# Antibody substitutions against a YciI family protein

The target is a YciI family protein from Nevskia.

Target sequence: MKHFLVESTYLVPLATLETVRGAHRVYLQAGIDQGMVLCAGPQASGVGGVILVRGDSQETIEAFFASDPYVREGFARYRYVEFKPVLHAPLLADWTGAA

Starting antibody Fv, with each chain numbered sequentially: VH: QVQLQESGPGLVAPSQSLSITCTVSGFSLTNRFYNWVRQPPGKGLEWLGMITNSGSTYYNSALKSRLSISKDNSKSQVFLKMNSLHTDDTARYYCARDRYASMRYWGQGTTVTVSS VL: DIVLTQSPASLSASVGETVTITCRASGNIYNYLAWYQQKQGKSPQLLVYYADNLADGVPSRFSGSGSGTQYSLKINSLQPDDFGSYYCQHSFGTITFGGGTKLEIK

The predicted pose of the binder on its target:
């Protein structure tokens, strides 16, 4: 099990993102329901978003996000940073260590 | 205006391979997903596979071993190849361009008959 | 793989009637559902995307609804041009079409 910070960079104005933001959020909810996505949200600066995610490989994570409306429509570019969660709050033990 | 046009062989013998080209005009291939769909005579629509904007491919699980989808961005073309044809592969074959996780633009389709 | 069960398989109706076609998914598809119309001898045409968004140029008498595993296409006040086949399609993960609904004039 590998863990990633996924950083998105918006390639279009926020008004254009809004046309698919609902579908994007529902897609991330599906990732949460599958135990893949921990959390996600927009950066305070407004230039992109952040998603914490786990999976078998970066290829698996990229395959999942290929169908994310932001990527599928070409509205955002995603960058993948693998990390090892060697420190975590007890609440996150199952997501970060177990599997 | 986005236009898609399929061109294929028309008639193909069983056990041979099928190759169909979808030519796209009005848009670059690099920013959208493309799908292949077929429809046997008198029957419903069957999704075959897709190619993403990055070139990743996904296939109908029942047909995956026989399918290959590719594209050439410089020629604005998407390609379908299907191996080991059977007579029940006779169908009208469509390419379609993705928009909002749906097939927004369709080609007219090309009929492929698999017969000896 | 998620299976779509489309109902009814065929339907007879008169001009001016209101009809509803349903599409049931074997698992949650998160509103990633589209509806298509196909007239005899023509390519399919997109009617609805993301469950309830009407595609450009589609008459407002068409509407989509639903969530989770249950989705519907409603056609108010049928016109002669509305007769043909209708398909639902999900795009959550892989892509699957429903079996179709043939809408015939009564």
């Amino acid at each position: 099990m590998k863990h990633f910070l996924v950083e998105s960079t918006y390639l279009v104005p926020l008004a254009t993102l809004e046309t698919v933001r609902g579908a994007h959020r529902v897609y991330l909810q599906a990732g949460i329901d599958q135990g893949m996505v921990l959390c996600a949200g927009p950066q305070a600066s407004g230039v992109g978003g952040v998603i914490l995610v786990r999976g078998d490989s970066q290829e698996t994570i990229e395959a999942f996000f290929a169908s994310d409306p932001y990527v599928r429509e070409g509205f955002a570019r995603y960058r993948y940073v693998e990390f090892k969660p060697v420190l975590h709050a007890p609440l996150l033990a199952d997501w970060t260590g177990a599997a | 205006q986005v236009q898609l046009q399929e061109s294929g062989p028309g008639l193909v013998a069983p056990s041979q391979s099928l190759s169909i080209t979808c030519t796209v005009s009005g848009f670059s291939l690099t920013n959208r997903f493309y799908n292949w769909v077929r429809q046997p005579p008198g029957k419903g629509l069957e999704w075959l596979g897709m190619i993403t904007n990055s070139g990743s491919t996904y296939y109908n699980s029942a047909l995956k071993s026989r399918l290959s989808i590719s594209k050439d961005n410089s020629k604005s073309q998407v390609f379908l190849k299907m191996n080991s044809l059977h007579t029940d592969d006779t169908a009208r074959y469509y390419c379609a361009r993705d928009r909002y996780a749906s097939m927004r633009y369709w080609g007219q389709g090309t009929t492929v008959t698999v017969s000896s | 793989d998620i299976v779509l069960t489309q109902s009814p398989a065929s339907l007879s109706a008169s001009v001016g009637e209101t009809v509803t076609i349903t599409c049931r998914a074997s698992g949650n598809i998160y509103n990633y559902l589209a509806w298509y119309q196909q007239k005899q001898g023509k390519s399919p045409q997109l009617l609805v995307y993301y469950a309830d968004n009407l595609a450009d140029g589609v008459p407002s008498r068409f509407s989509g609804s639903g969530s989770g595993t249950q989705y519907s296409l409603k056609i108010n006040s049928l016109q002669p041009d509305d007769f043909g086949s209708y398909y639902c399609q999900h795009s959550f993960g892989t892509i699957t079409f429903g079996g179709g609904t043939k809408l015939e004039i009564k």

All structures and binding outcomes here are computed predictions, and none comes from an assay.

## The light chain against the helix around target Y27

The first candidate carries light Y30M/Y32F, both in CDR-L1. Light Y30 packs on target V26 and A30 and hydrogen-bonds to target D33. Light Y32 rests on target Y27 and P69 and hydrogen-bonds to the backbone of target A23.

Our model suggests that the pair severely hinders recognition, so the starting design remains the parent sequence. No reliable pose emerges. Losing both hydroxyls and the ring at light 30 may loosen the loop's hold, but the two substitutions cannot be judged separately.

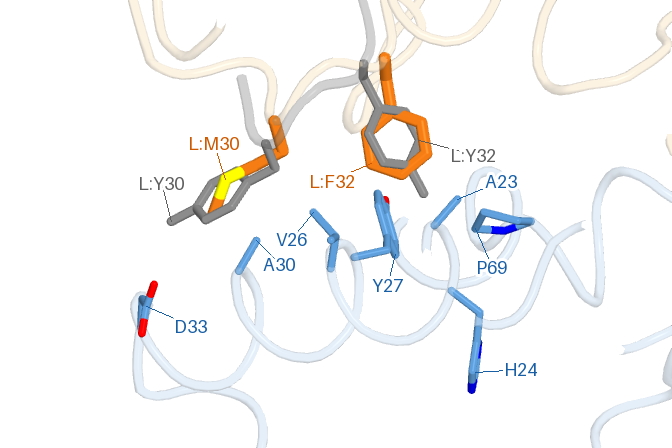
Light Y30M/Y32F beside target A23, V26, Y27, A30, D33 and P69, with old side chains gray, new ones orange and target residues blue. Only one of the repeated predictions is pictured each time, with dashes for its possible hydrogen bonds; the description keeps to bonds found in a majority of the models.

The next candidate is light Y32F/S91E. Light Y32 has the contacts just described, while light S91, in CDR-L3, only grazes target R72.

With these substitutions, predicted affinity falls, and neither is kept. The model cannot place the antibody with confidence. Glutamate near arginine might seem attractive, but a partly buried charge is costly unless its partner is well positioned. That is one possible explanation, and the missing hydroxyl at light 32 is another.

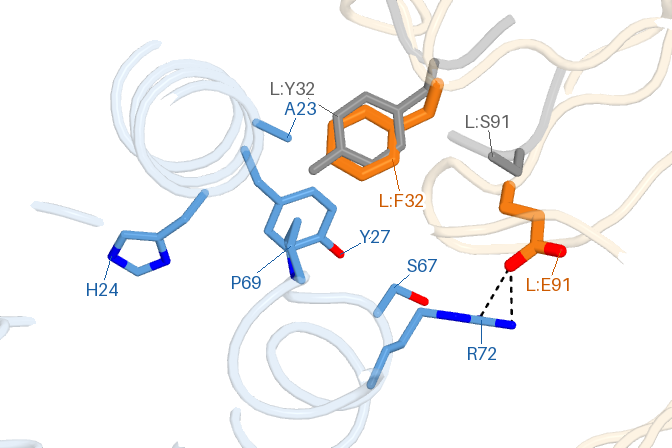
Light Y32F/S91E with target A23, Y27, S67, P69 and R72.

## The heavy chain around target R72

Heavy F33R/D98G changes two neighbors of target R72. Heavy F33, in CDR-H1, packs against it, and heavy D98, in CDR-H3, forms a salt bridge with it while lying near the like charge of target E73.

Modelled binding is far worse than that of the parent sequence, which stays in place. The pose is uncertain, but the chemistry suggests a reason: target R72 loses both a ring and a counter-charge, and is offered another positive charge instead.

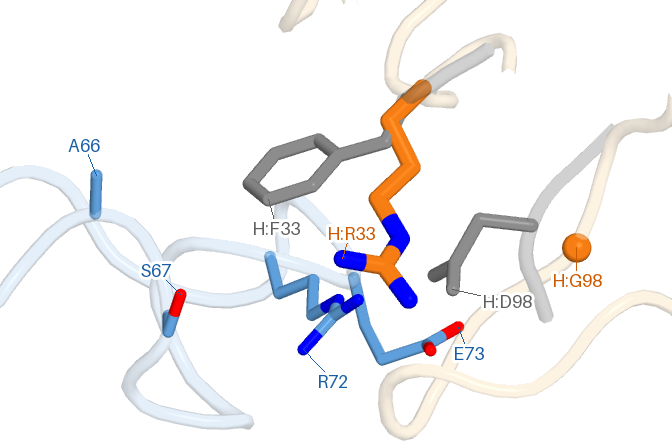
Heavy F33R/D98G laid onto the earlier design's pose, with target A66, S67, R72 and E73.

Heavy F33Y adds a hydroxyl to the ring that lies against target R72.

Our model suggests that this enhances recognition, and the candidate becomes the parent sequence. Heavy Y33 still packs on target R72, and now also packs on target A66 and hydrogen-bonds to its backbone. Heavy Y58 comes into contact with target A66 too. The gain probably comes from adding a polar anchor while preserving the existing packing.

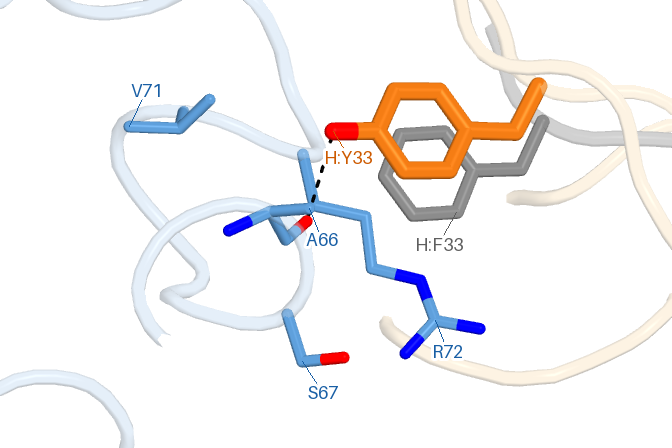
Heavy F33Y with target A66, S67, V71 and R72.

## Contacts on both chains and the edge of the site

The following candidate combines heavy Y33G with light Y30R. The heavy tyrosine engages target A66 and R72, and the light one engages target V26, A30 and D33.

Predicted affinity drops sharply, and the parent sequence is retained. No dependable pose is found. Arginine could in principle pair with target D33, but each chain gives up an aromatic contact, and glycine leaves nothing to pack with. Either loss could account for the result.

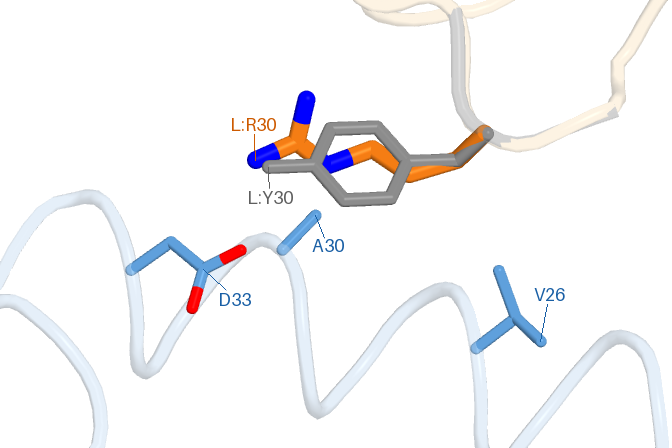
Light Y30R laid onto the earlier design's pose, with target V26, A30 and D33.

Heavy S56G alters a CDR-H2 residue that makes no lasting contact with the target.

Computed binding is about on par with that of the parent sequence, and the substitution is not adopted. The glycine also stays clear of the target. A backbone hydrogen bond appears between light S91 and target R72, without an evident benefit. The serine side chain at heavy 56 seems to contribute little.

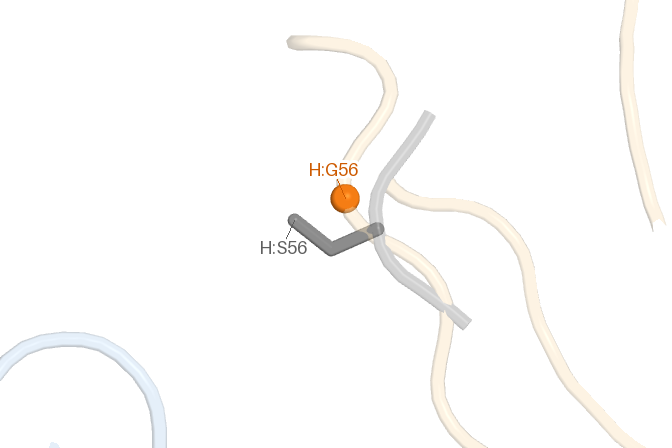
Heavy S56G, with no target residue close enough to be drawn.

## Charges near target R72 and E73

Heavy Y33K replaces the tyrosine that packs on target A66 and R72 and bonds to the backbone of the former.

Our model suggests that lysine greatly hinders recognition, so tyrosine stays. The complex has no trustworthy pose. Because this substitution comes alone, it shows that the prediction is sensitive to heavy 33. A flexible, positive side chain probably both packs poorly here and repels target R72.

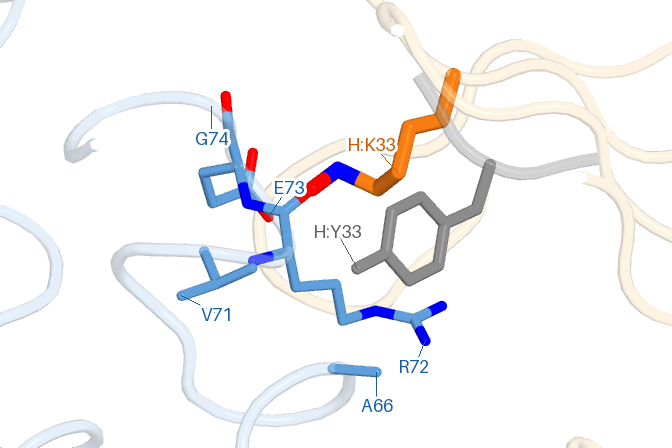
Heavy Y33K with target A66, V71, R72, E73 and G74.

Next, heavy R99K accompanies light Y30V. Heavy R99, in CDR-H3, forms a salt bridge with target E73, and light Y30 spans target V26, A30 and D33.

The pair lowers predicted affinity and is set aside. Heavy K99 only brushes target E73, although heavy R32 takes up a salt bridge there. Light V30 reaches only target V26. Keeping a charge or a hydrophobic character does not preserve reach and geometry, and either substitution may be responsible.

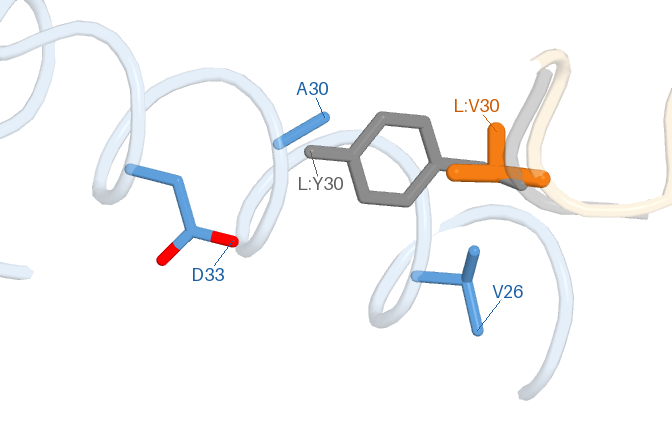
Light Y30V with target V26, A30 and D33.

## Side-chain size in the center of the interface

Heavy D98W is now paired with light Y32M. The aspartate packs on target R72 and forms a salt bridge with it, close to target E73. The tyrosine contacts target Y27, P69 and the backbone of A23.

Binding is predicted to be much worse than that of the parent sequence, and both substitutions are dropped. No pose is well supported. Tryptophan removes the counter-charge for target R72 and may crowd it, while methionine lacks a flat face to lay against target Y27 and P69.

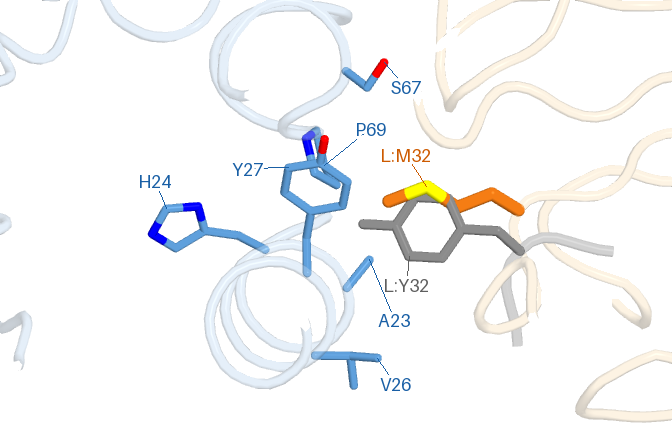
Light Y32M with target A23, V26, Y27, S67 and P69.

Light Y32A/F92Y changes two rings that border target Y27. Light Y32 also touches target A23 and P69, and light F92, in CDR-L3, also packs on target A30.

Our model suggests that this combination hinders recognition, leaving the parent sequence unchanged. Light Y92 keeps its packing and adds a hydrogen bond to target Q34, and light Y50 gains contact with target P69. Light A32, however, makes no persistent contact. The missing ring plausibly outweighs those gains, though the value of light F92Y alone is unknown.

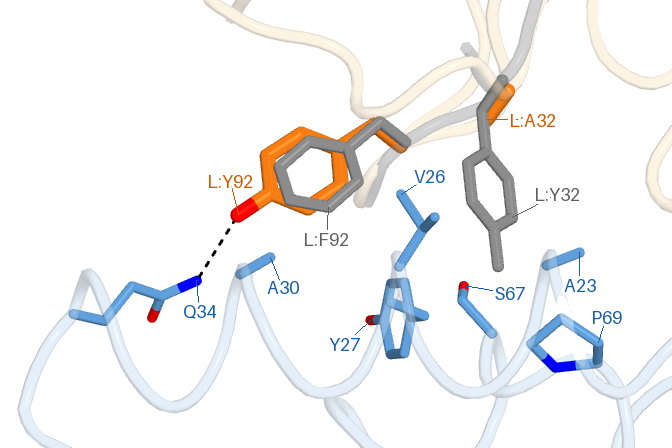
Light Y32A/F92Y with target A23, Y27, A30, Q34 and P69.

Heavy Y100S shortens a CDR-H3 residue whose side chain packs on target V20 and E73 and whose backbone hydrogen-bonds to that glutamate.

Predicted affinity falls, and the tyrosine is retained. Serine preserves the backbone bond but loses the packing, and the salt bridge from heavy R99 to target E73 disappears as well. The ring therefore seems both to cover target surface and to support a neighboring interaction.

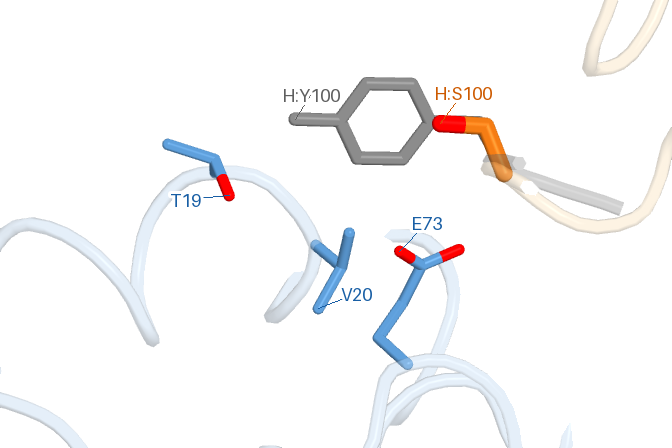
Heavy Y100S with target T19, V20 and E73.

Heavy A101S comes together with light Y32F. Heavy A101 packs on target R72, while light Y32 lies on target Y27 and P69 and bonds to the backbone of target A23.

Modelled binding is better than that of the parent sequence, and both substitutions are carried forward. Heavy S101 still packs on target R72. Light F32 gives up the hydrogen bond but packs on target A23, Y27 and P69, suggesting that the ring matters more than its hydroxyl. These contacts do not show which substitution brings the gain. Light Y32F also appeared in two unfavorable pairs, so its partners there, or the different background, may explain those results.

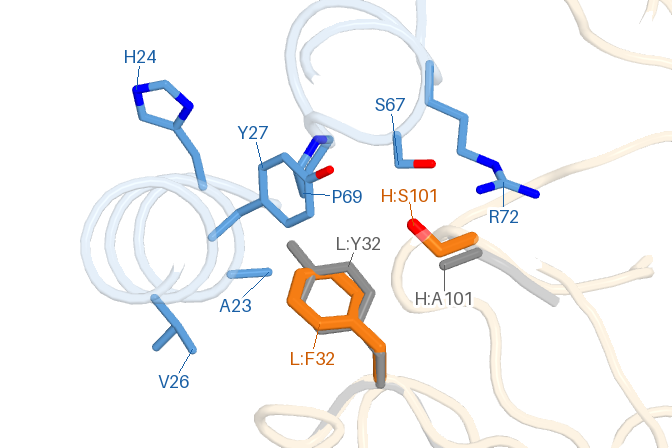
Light Y32F and heavy A101S with target A23, Y27, P69 and R72.

## CDR-L3 and the helix leading to target R72

The next candidate joins heavy Y33N to light G93F. Heavy Y33 contacts target A66 and R72, and the backbone of light G93 hydrogen-bonds to target S67.

Our model suggests that recognition is essentially unaffected, and the parent sequence stands. Light F93 packs on target M36, T60, A63 and F64, and its backbone bonds to target Y27 and S67. Heavy N33 packs on target R72 and bonds to the backbone of target V71. Heavy M50 gains contact with target A66 and R72, and heavy N53 with the backbone of target G74. Meanwhile, heavy Y58 leaves target A63 and heavy S101 leaves target R72. Gains and losses may cancel in this rearranged interface.

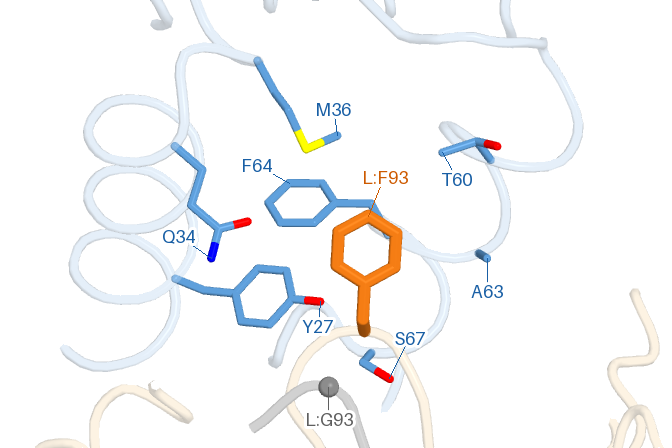
Light G93F with target Y27, M36, T60, A63, F64 and S67.

Light N31G/I95T involves two residues with little direct contact. Light N31 has no steady partner on the target, and light I95 only skims target R72.

Predicted affinity rises, and this candidate becomes the parent sequence. Light G31 remains out of contact and light T95 still only skims target R72, so the contacts do not explain the gain. An effect on loop shape is possible, but neither substitution is tested alone.

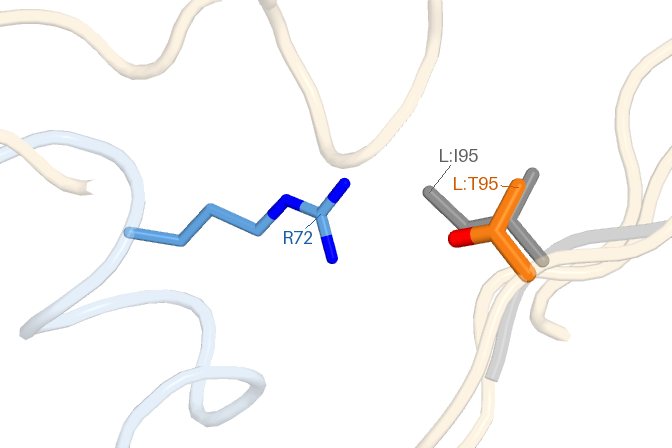
Light I95T with target R72.

Heavy Y33D/R99S replaces the tyrosine against target A66 and R72, along with the arginine that pairs with target E73.

Computed binding is far worse than that of the parent sequence, and the pair is not kept. Heavy D33 forms a salt bridge with target R72 but loses the tyrosine's packing and its bond to target A66. Heavy S99 scarcely reaches target E73, and heavy D98 no longer packs on target R72. The new charge pair apparently cannot make up for these combined losses.

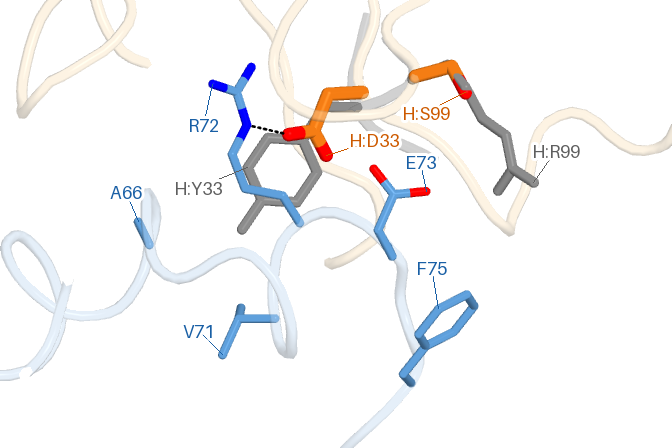
Heavy Y33D/R99S with target A66, V71, R72 and E73.

## What the predictions favor on this target

The best design overall carries heavy F33Y/A101S and light N31G/Y32F/I95T. It is predicted to bind far better than the starting design, and its interface is modelled with confidence.

Final sequence: VH: QVQLQESGPGLVAPSQSLSITCTVSGFSLTNRYYNWVRQPPGKGLEWLGMITNSGSTYYNSALKSRLSISKDNSKSQVFLKMNSLHTDDTARYYCARDRYSSMRYWGQGTTVTVSS VL: DIVLTQSPASLSASVGETVTITCRASGNIYGFLAWYQQKQGKSPQLLVYYADNLADGVPSRFSGSGSGTQYSLKINSLQPDDFGSYYCQHSFGTTTFGGGTKLEIK

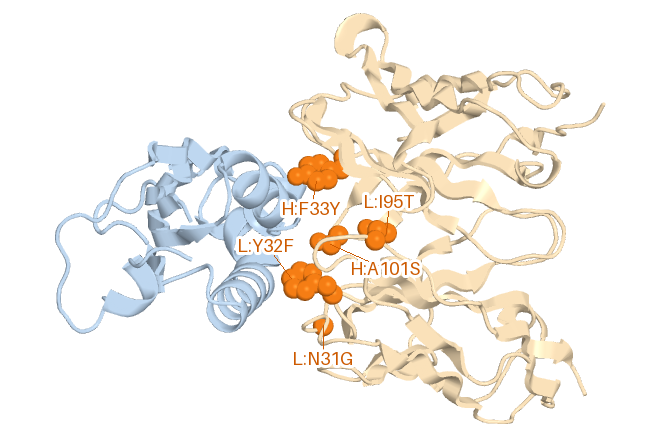
The whole final complex, with the target pale blue, the binder pale orange and side chains that differ from the start as orange spheres.

Around target R72 and E73, the predictions favor complementary charges supported by aromatic packing. Heavy D98 pairs with target R72, heavy R99 pairs with target E73, and a small serine fits at heavy 101. Heavy Y100 covers target V20 and E73. Tyrosine at heavy 33, which also reaches the backbone of target A66, is the only improvement traced to a single substitution, although asparagine is tolerated alongside light G93F.

Along target A23, V26, Y27 and A30, the predictions favor aromatic side chains. Light Y30 also supplies a hydrogen bond to target D33, light F32 bridges to target P69 without needing a hydroxyl, and light F92 covers target Y27 and A30. Light G31 and T95 are favored together for reasons the contacts leave open.

The clearest things to avoid, according to the model, are lysine at heavy 33 and shrinking heavy Y100 to serine. Evidence from paired substitutions also argues against other charges or glycine at heavy 33, glutamate at light 91, replacing heavy D98 or R99, and removing the rings at light 30 and 32.